Biochemist: The target is a SnoaL-like domain-containing protein, with this sequence: MASTSPSAVLRQRIEATVKSFLATFEDGSIQNDASIINRDVTDDCKRYILPAPLRQAFGLPDDFFFDNAKFEEAFAKDIGVLKFRNNILSDLVIDTEARRAAITAIAEVHEKTGEVYLSESAWFLYFNEDGSKVEKVTEFCDKDAIVRMAQASA

The starting design is a 64-residue minibinder: SKMSRFALRKAFGMLRAYLSDPDVPGEDRRAVVAKAREAVAELRLDFGPDDPFLDEVEAVLDAN

Predicted starting complex, target first:
């Protein structure tokens, strides 16, 4: 019960927020409630997806991001045909001064068709002042073809 | 160059969100639709001419 420093309090809050945020994918899909995806983000949260070839595949602008409404709509379509399960988190790093965290997550995706595959990503999260909400997200997705595309551009 | 099924689903989610945004200028929308059609044609080399997911992507493009 010794006094807890402000940075230790912030670290504990950020860690809890990271875990709750990443749990929204499974929780939302299991409960069939797309609104859960936004329970841990600020109203003005911006969600970016990397690597860049994902947006470049369809010619999307360099600064594309999902706002909360667009991400919830996309999530609603996904959970109509799939569920997320068994999300394994590892390699959490927290920087309380910058209010940032990075973590690796690997989840199973179970499509209604019976197909199962992995959703493997590195997550870079930015937090509001008290660490209770995420205000910016970068999800860096695994993409085997990215390496080949870069090599082929020569 | 190939795109995995997971990556393709992510890219399509971004495309759909972009095209559903009423603030996107018509010129920019048309450019994205044109580029996405080219990408679908290339992706069919990897996933097949009858891939139902790519059919869904084209249906979204046809609506925009």
């Amino acid at each position: 019960m010794a006094s807890t420093s402000p940075s230790a309090v912030l670290r504990q809050r950020i860690e809890a927020t990271v875990k709750s945020f990443l749990a929204t994918f499974e929780d939302g899909s299991i409960q069939n409630d797309a609104s859960i995806i936004n329970r841990d983000v600020t109203d003005d949260c911006k969600r970016y997806i990397l690597p860049a070839p994902l947006r470049q595949a369809f010619g999307l602008p360099d600064d594309f991001f999902f706002d909360n409404a667009k991400f919830e709509e996309a999530f609603a379509k996904d959970i109509g045909v799939l569920k997320f399960r068994n999300n394994i988190l590892s390699d959490l790093v927290i920087d309380t001064e910058a209010r940032r965290a990075a973590i690796t997550a690997i989840a199973e995706v179970h499509e209604k068709t019976g197909e199962v595959y992995l959703s493997e990503s590195a997550w870079f999260l930015y937090f509001n002042e008290d660490g209770s909400k995420v205000e910016k997200v970068t999800e860096f997705c695994d993409k085997d073809a990215i390496v080949r595309m870069a090599q082929a551009s020569a | 160059s190939k795109m995995s099924r997971f990556a393709l689903r992510k890219a399509f989610g971004m495309l759909r969100a972009y095209l559903s945004d009423p603030d996107v200028p018509g010129e920019d929308r048309r450019a994205v639709v044109a580029k996405a059609r080219e990408a679908v044609a290339e992706l069919r080399l990897d996933f097949g001419p009858d891939d139902p997911f790519l059919d869904e992507v084209e249906a979204v493009l046809d609506a925009n």

What does the site look like?

Structural biologist: All the structures and binding effects here are computed, not measured. The binder's first helix lays A11, M14, L15 and Y18 against a hydrophobic target patch that includes L54, F58, L60 and F64. Its second helix also covers target F58. Binder R9 and K10 form salt bridges with target E111 and E139, respectively.

Biochemist: The first trial changes the binder by K2→Q. What happens?

Structural biologist: K2, in a loop, only grazes target K143 and R148. The prediction is essentially unchanged, so the starting design remains the current lead. Glutamine finds no lasting partner, suggesting that this charge contributes little.

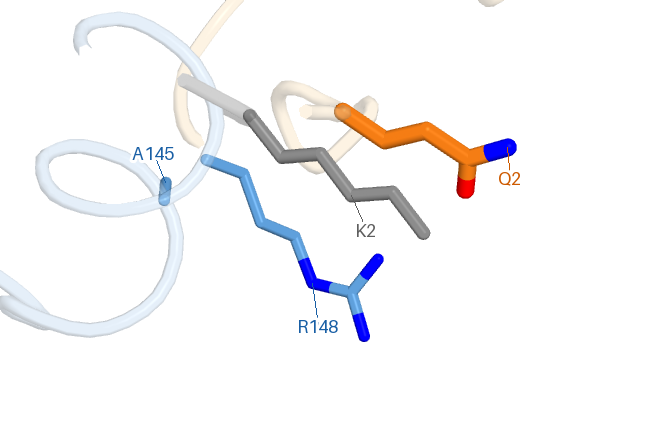
K2→Q near target A145 and R148, with the old side chain gray, the new one orange and target residues blue. Dashes in these pictures mark polar contacts in a single prediction; the text follows the consensus of the predictions, so the two can differ.

Biochemist: What about F6→V/R9→F/Y18→L?

Structural biologist: In helix 1, F6 touches target Y117 and S119, R9 meets target L82 and E111, and Y18 covers target L60, P61 and F64. The modelled interface deteriorates sharply. The replacements keep those neighbours, but phenylalanine cannot form the salt bridge. That loss may matter, though the three effects cannot be separated.

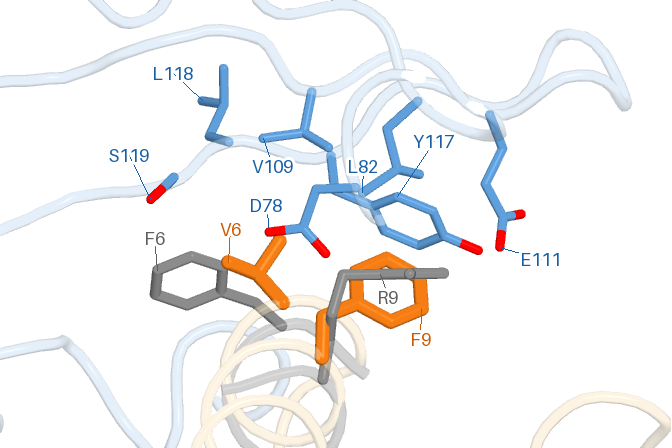
F6→V and R9→F beside target L82, E111, Y117 and S119.

Biochemist: And A36→S?

Structural biologist: A36, in helix 2, rests against target F58. This change is predicted to stabilize the complex and is carried forward. Serine preserves the contact and adds a hydrogen bond to the F58 backbone, probably gaining a polar interaction for very little extra bulk.

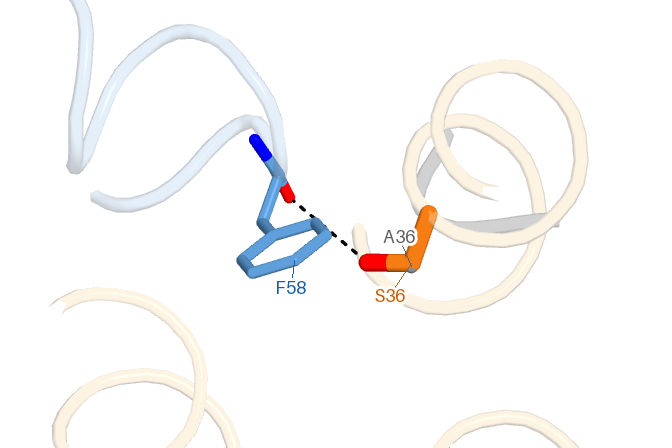
A36→S beside target F58.

Biochemist: What does G13→M/A39→T do?

Structural biologist: G13, in helix 1, scarcely reaches target F66, while A39, in helix 2, touches target F58. The pair is expected to help and joins S36 in the current lead. Methionine reaches target F71, and threonine contacts target A57 and F58, hydrogen bonding to the A57 backbone. Binder R5 and R9 also gain salt bridges to target E115 and D78. Filling space beside an aromatic ring and adding a hydrogen bond are both plausible benefits, but neither change is isolated.

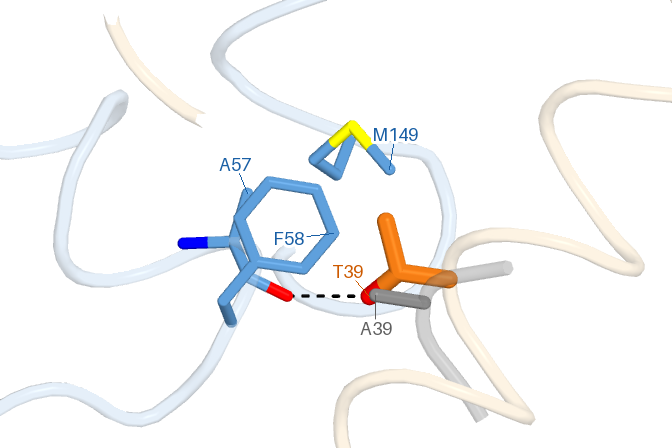
A39→T beside target A57, F58 and M149.

Biochemist: How does A7→I/F12→H/S20→D fare?

Structural biologist: All lie in helix 1. A7 touches target K143, while F12 and S20 skim target F58 and E73. The combination is expected to hurt and is dropped. Isoleucine contacts target L54, C141 and A145, histidine has no steady partner, and aspartate sits near negatively charged target E73. Repulsion or crowding could be responsible, the latter suggested by binder A11 losing target L54.

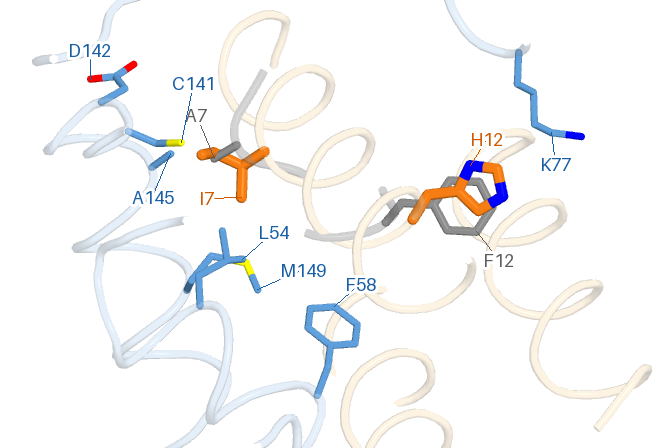
A7→I and F12→H with target L54, F58, C141 and A145.

Biochemist: What about M14→Y/L15→R?

Structural biologist: In helix 1, M14 nestles among target I49, L54, R55, F64 and F66, and L15 leans on target F58. The pair is predicted to destabilize the complex severely. The binder cannot be placed reliably, so no new contacts explain this. A rigid ring and a charge may simply fit poorly in that largely nonpolar patch.

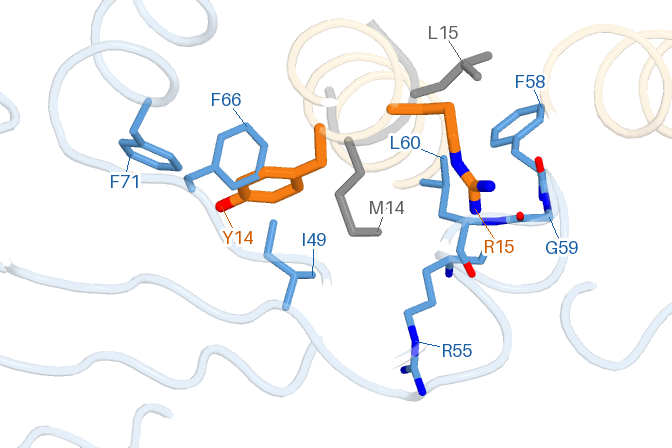
M14→Y and L15→R, overlaid on the current lead's pose, near target I49, R55, F58 and F66.

Biochemist: And R9→L/A11→V?

Structural biologist: On the same helix, R9 now pairs with target D78 and E111, hydrogen bonds to Y117 and touches L82. A11 fits against target L54 and F58. The modelled interface deteriorates. Leucine retains only target L82, and valine only F58. Losing arginine's polar network could be costly, as could putting a branched side chain where alanine fits.

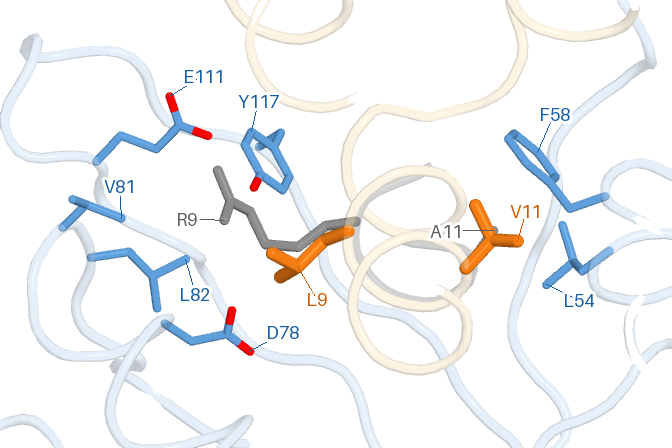
R9→L and A11→V among target L54, F58, D78, L82 and E111.

Biochemist: What happens with F6→P?

Structural biologist: F6 currently contacts target Y117, S119 and C141. Predicted binding stays about level, and the change is not kept. Proline touches only Y117, and binder R9 loses its bridge to target D78. The ring seems dispensable, and proline is probably tolerated because it sits near the start of the helix.

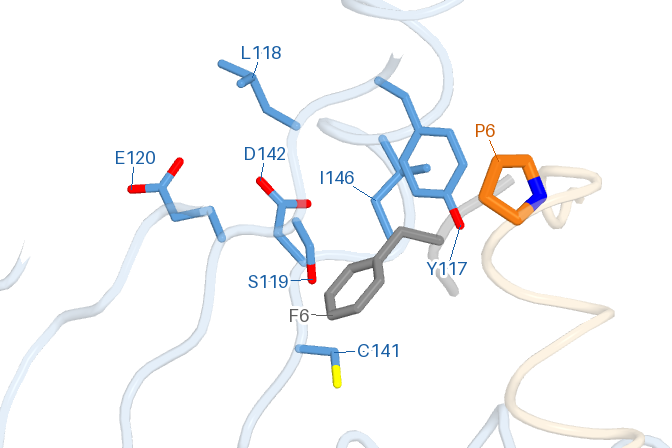
F6→P near target Y117, S119 and C141.

Biochemist: How about Y18→I/S20→F?

Structural biologist: Y18 lies on the target loop carrying L60, P61 and F64, while S20 hardly reaches target E73. These changes are expected to hurt. Isoleucine keeps the loop contacts, but phenylalanine finds no stable partner, and binder V32 and S36 lose packing against target L60 and F58. Isoleucine may cover the loop less well than a flat ring, although either change could contribute.

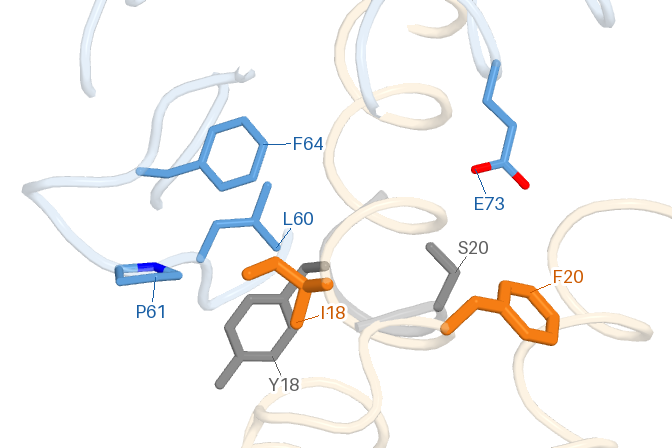
Y18→I and S20→F with target L60, P61, F64 and E73.

Biochemist: And Y18→R by itself?

Structural biologist: Tyrosine starts with those same loop contacts. Its replacement is predicted to destabilize the complex. Arginine reaches target L60 and P61 but misses F64, which supports a preference for a broad, uncharged ring here.

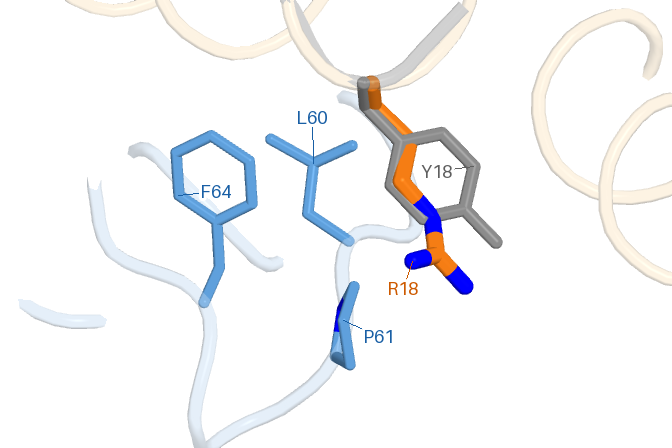
Y18→R beside target L60, P61 and F64.

Biochemist: What does R16→H/S36→A do?

Structural biologist: R16, in helix 1, lies against target K77, and S36 hydrogen bonds to the backbone of target F58. The modelled interface deteriorates, so both original residues stay. Histidine and alanine keep the packing, but the hydrogen bond disappears. That loss is the likely cause, given the earlier result for serine alone, though histidine may share the blame.

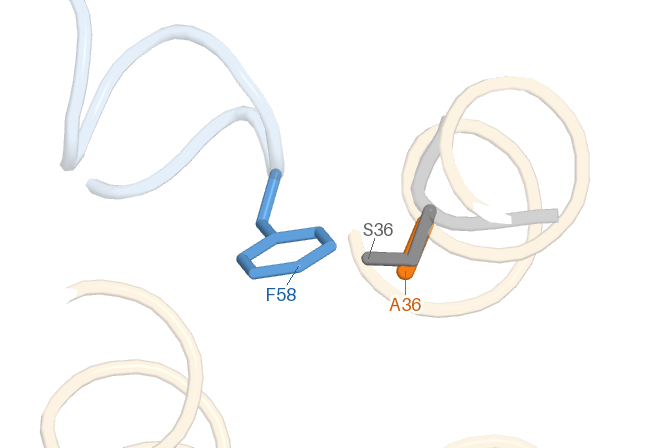
S36→A beside target F58.

Biochemist: What about L15→K?

Structural biologist: L15 sits against target F58. This single change is expected to hurt badly. Lysine still touches F58, while binder T39 loses its contact there. The likely penalty is a charge partly shielded from water in a hydrophobic setting.

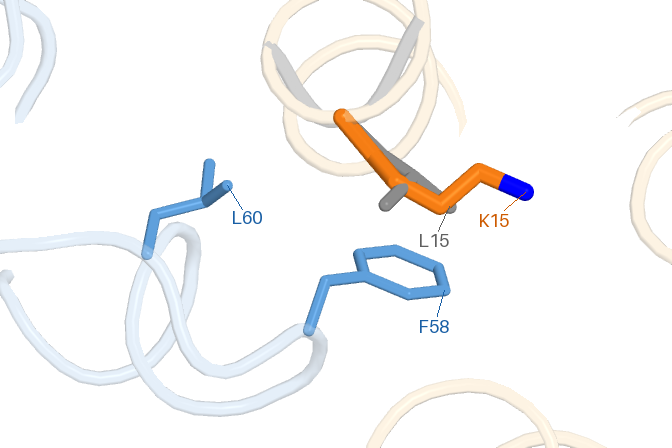
L15→K near target F58 and L60.

Biochemist: And K2→R?

Structural biologist: In the current lead, K2 just brushes target D144 and I146. The prediction hardly moves, and lysine stays. Arginine only skims target K143 and D144, consistent with a peripheral side chain.

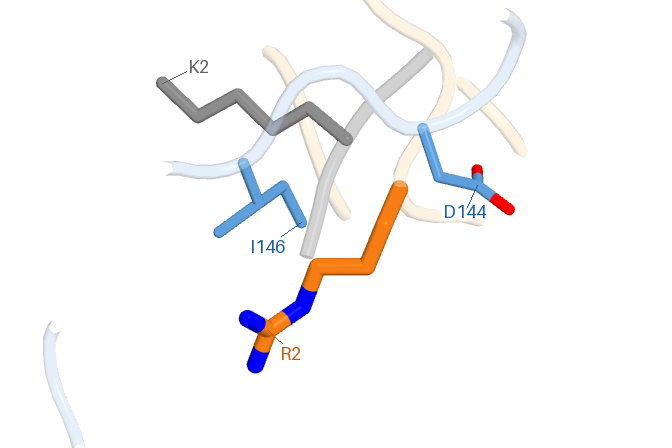
K2→R near target D144 and I146.

Biochemist: How does L15→I/K35→Y fare?

Structural biologist: Both residues touch target F58, from helices 1 and 2 respectively. Together the changes are predicted to destabilize the complex. Isoleucine retains F58, and tyrosine spreads over target A57, F58 and G59. Other contacts appear too, although binder S36 loses its packing on F58. The fit around that ring may suffer, but the contacts give no clear explanation.

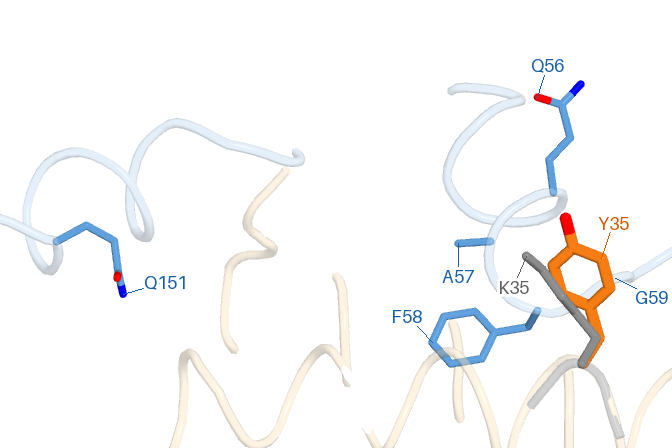
K35→Y beside target A57, F58 and G59.

Biochemist: What happens with R5→V/K10→M/Y18→E?

Structural biologist: Along helix 1, R5 pairs with target E115 and touches Y117, K10 pairs with target E139 and touches I49 and C141, and Y18 covers its loop. The modelled interface deteriorates greatly. Most packing survives, but both salt bridges vanish, as do those of binder R9. Glutamate also puts a charge against the nonpolar loop. Each could contribute to the decline.

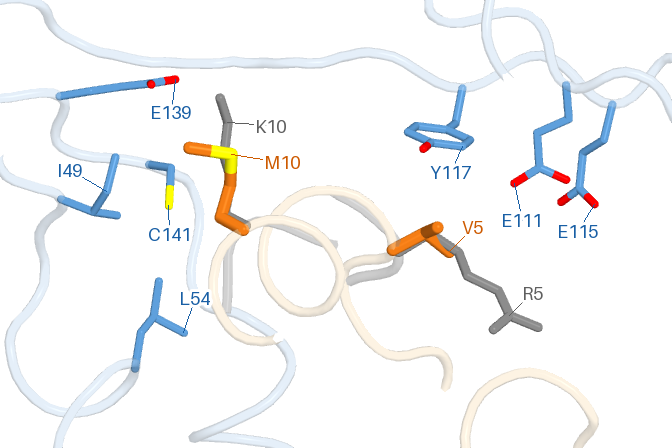
K10→M and R5→V with target I49, E115, Y117, E139 and C141.

Biochemist: And F6→Y?

Structural biologist: F6 again starts against target Y117, S119 and C141. The expected effect is neutral, leaving the current lead in place. Tyrosine keeps Y117 and S119 and hydrogen bonds to target E139. That bond may merely replace ones otherwise made with water.

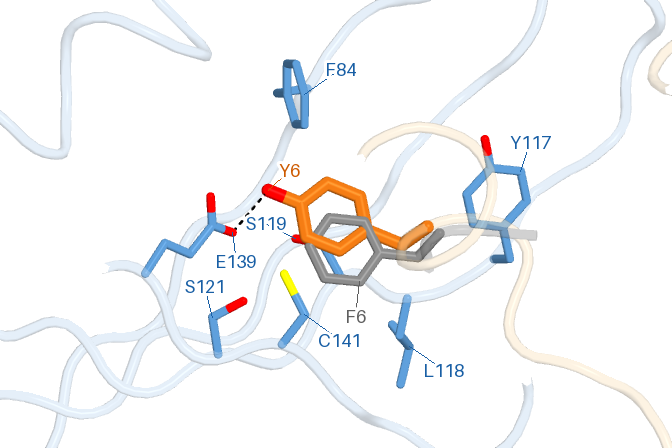
F6→Y near target Y117, S119 and E139.

Biochemist: What about F6→P/F53→L/A59→R?

Structural biologist: F6 has the same partners, while F53 and A59, in helix 3, make no sustained target contact. The modelled interface improves, and all three changes are kept. Proline touches target Y117 and A145, while L53 and R59 still lack target partners. Binder L8 and V57 gain target F58, and M13 gains target F66, although the bridges to target E115 and D78 go. Since proline alone is neutral, the helix 3 changes may adjust how the helices sit, perhaps in concert with it.

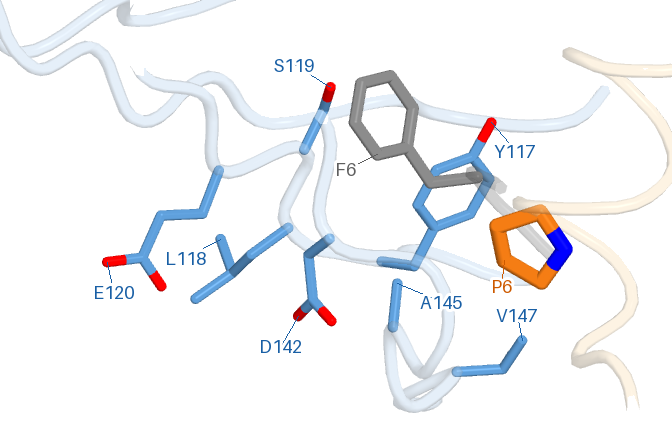
F6→P near target Y117, S119 and A145.

Biochemist: Which design ranks best overall?

Structural biologist: The one carrying F6→P/G13→M/A36→S/A39→T/F53→L/A59→R. Its interface is confidently modelled and predicted to be far better than the starting one. Its sequence is: SKMSRPALRKAFMMLRAYLSDPDVPGEDRRAVVAKSRETVAELRLDFGPDDPLLDEVERVLDAN

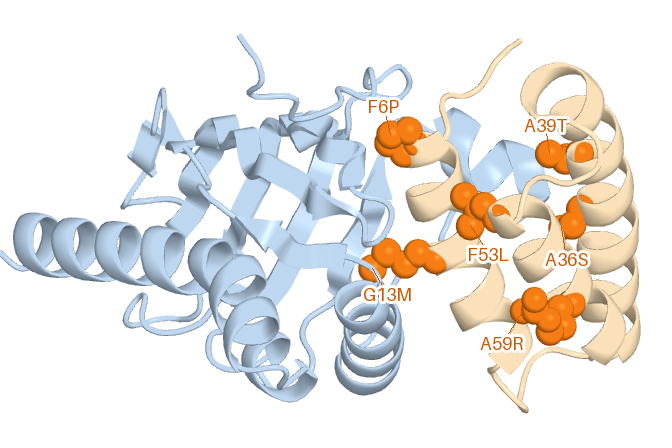
The whole final complex, with the target pale blue, the binder pale orange and side chains that differ from the start as orange spheres.

Biochemist: So what does this target want from a binder?

Structural biologist: The predictions favor nonpolar cover over target F58 and its neighbours. The clearest cases are leucine at binder position 15 and tyrosine at 18. Alanine at 11 and methionines at 13 and 14 also look suitable, on evidence from combined changes.

Small hydroxyl side chains at binder 36 and 39 are favored beside the target backbone, though only T39 retains its hydrogen bond in the final model. So are positive residues at 9 and 10, facing target E111 and E139, again judging from combined changes. Binder positions 2 and 6 are more permissive.

The predictions argue against charge at 15 or 18, and less directly against extra bulk at 7, 11 or 14 and an acidic residue beside target E73.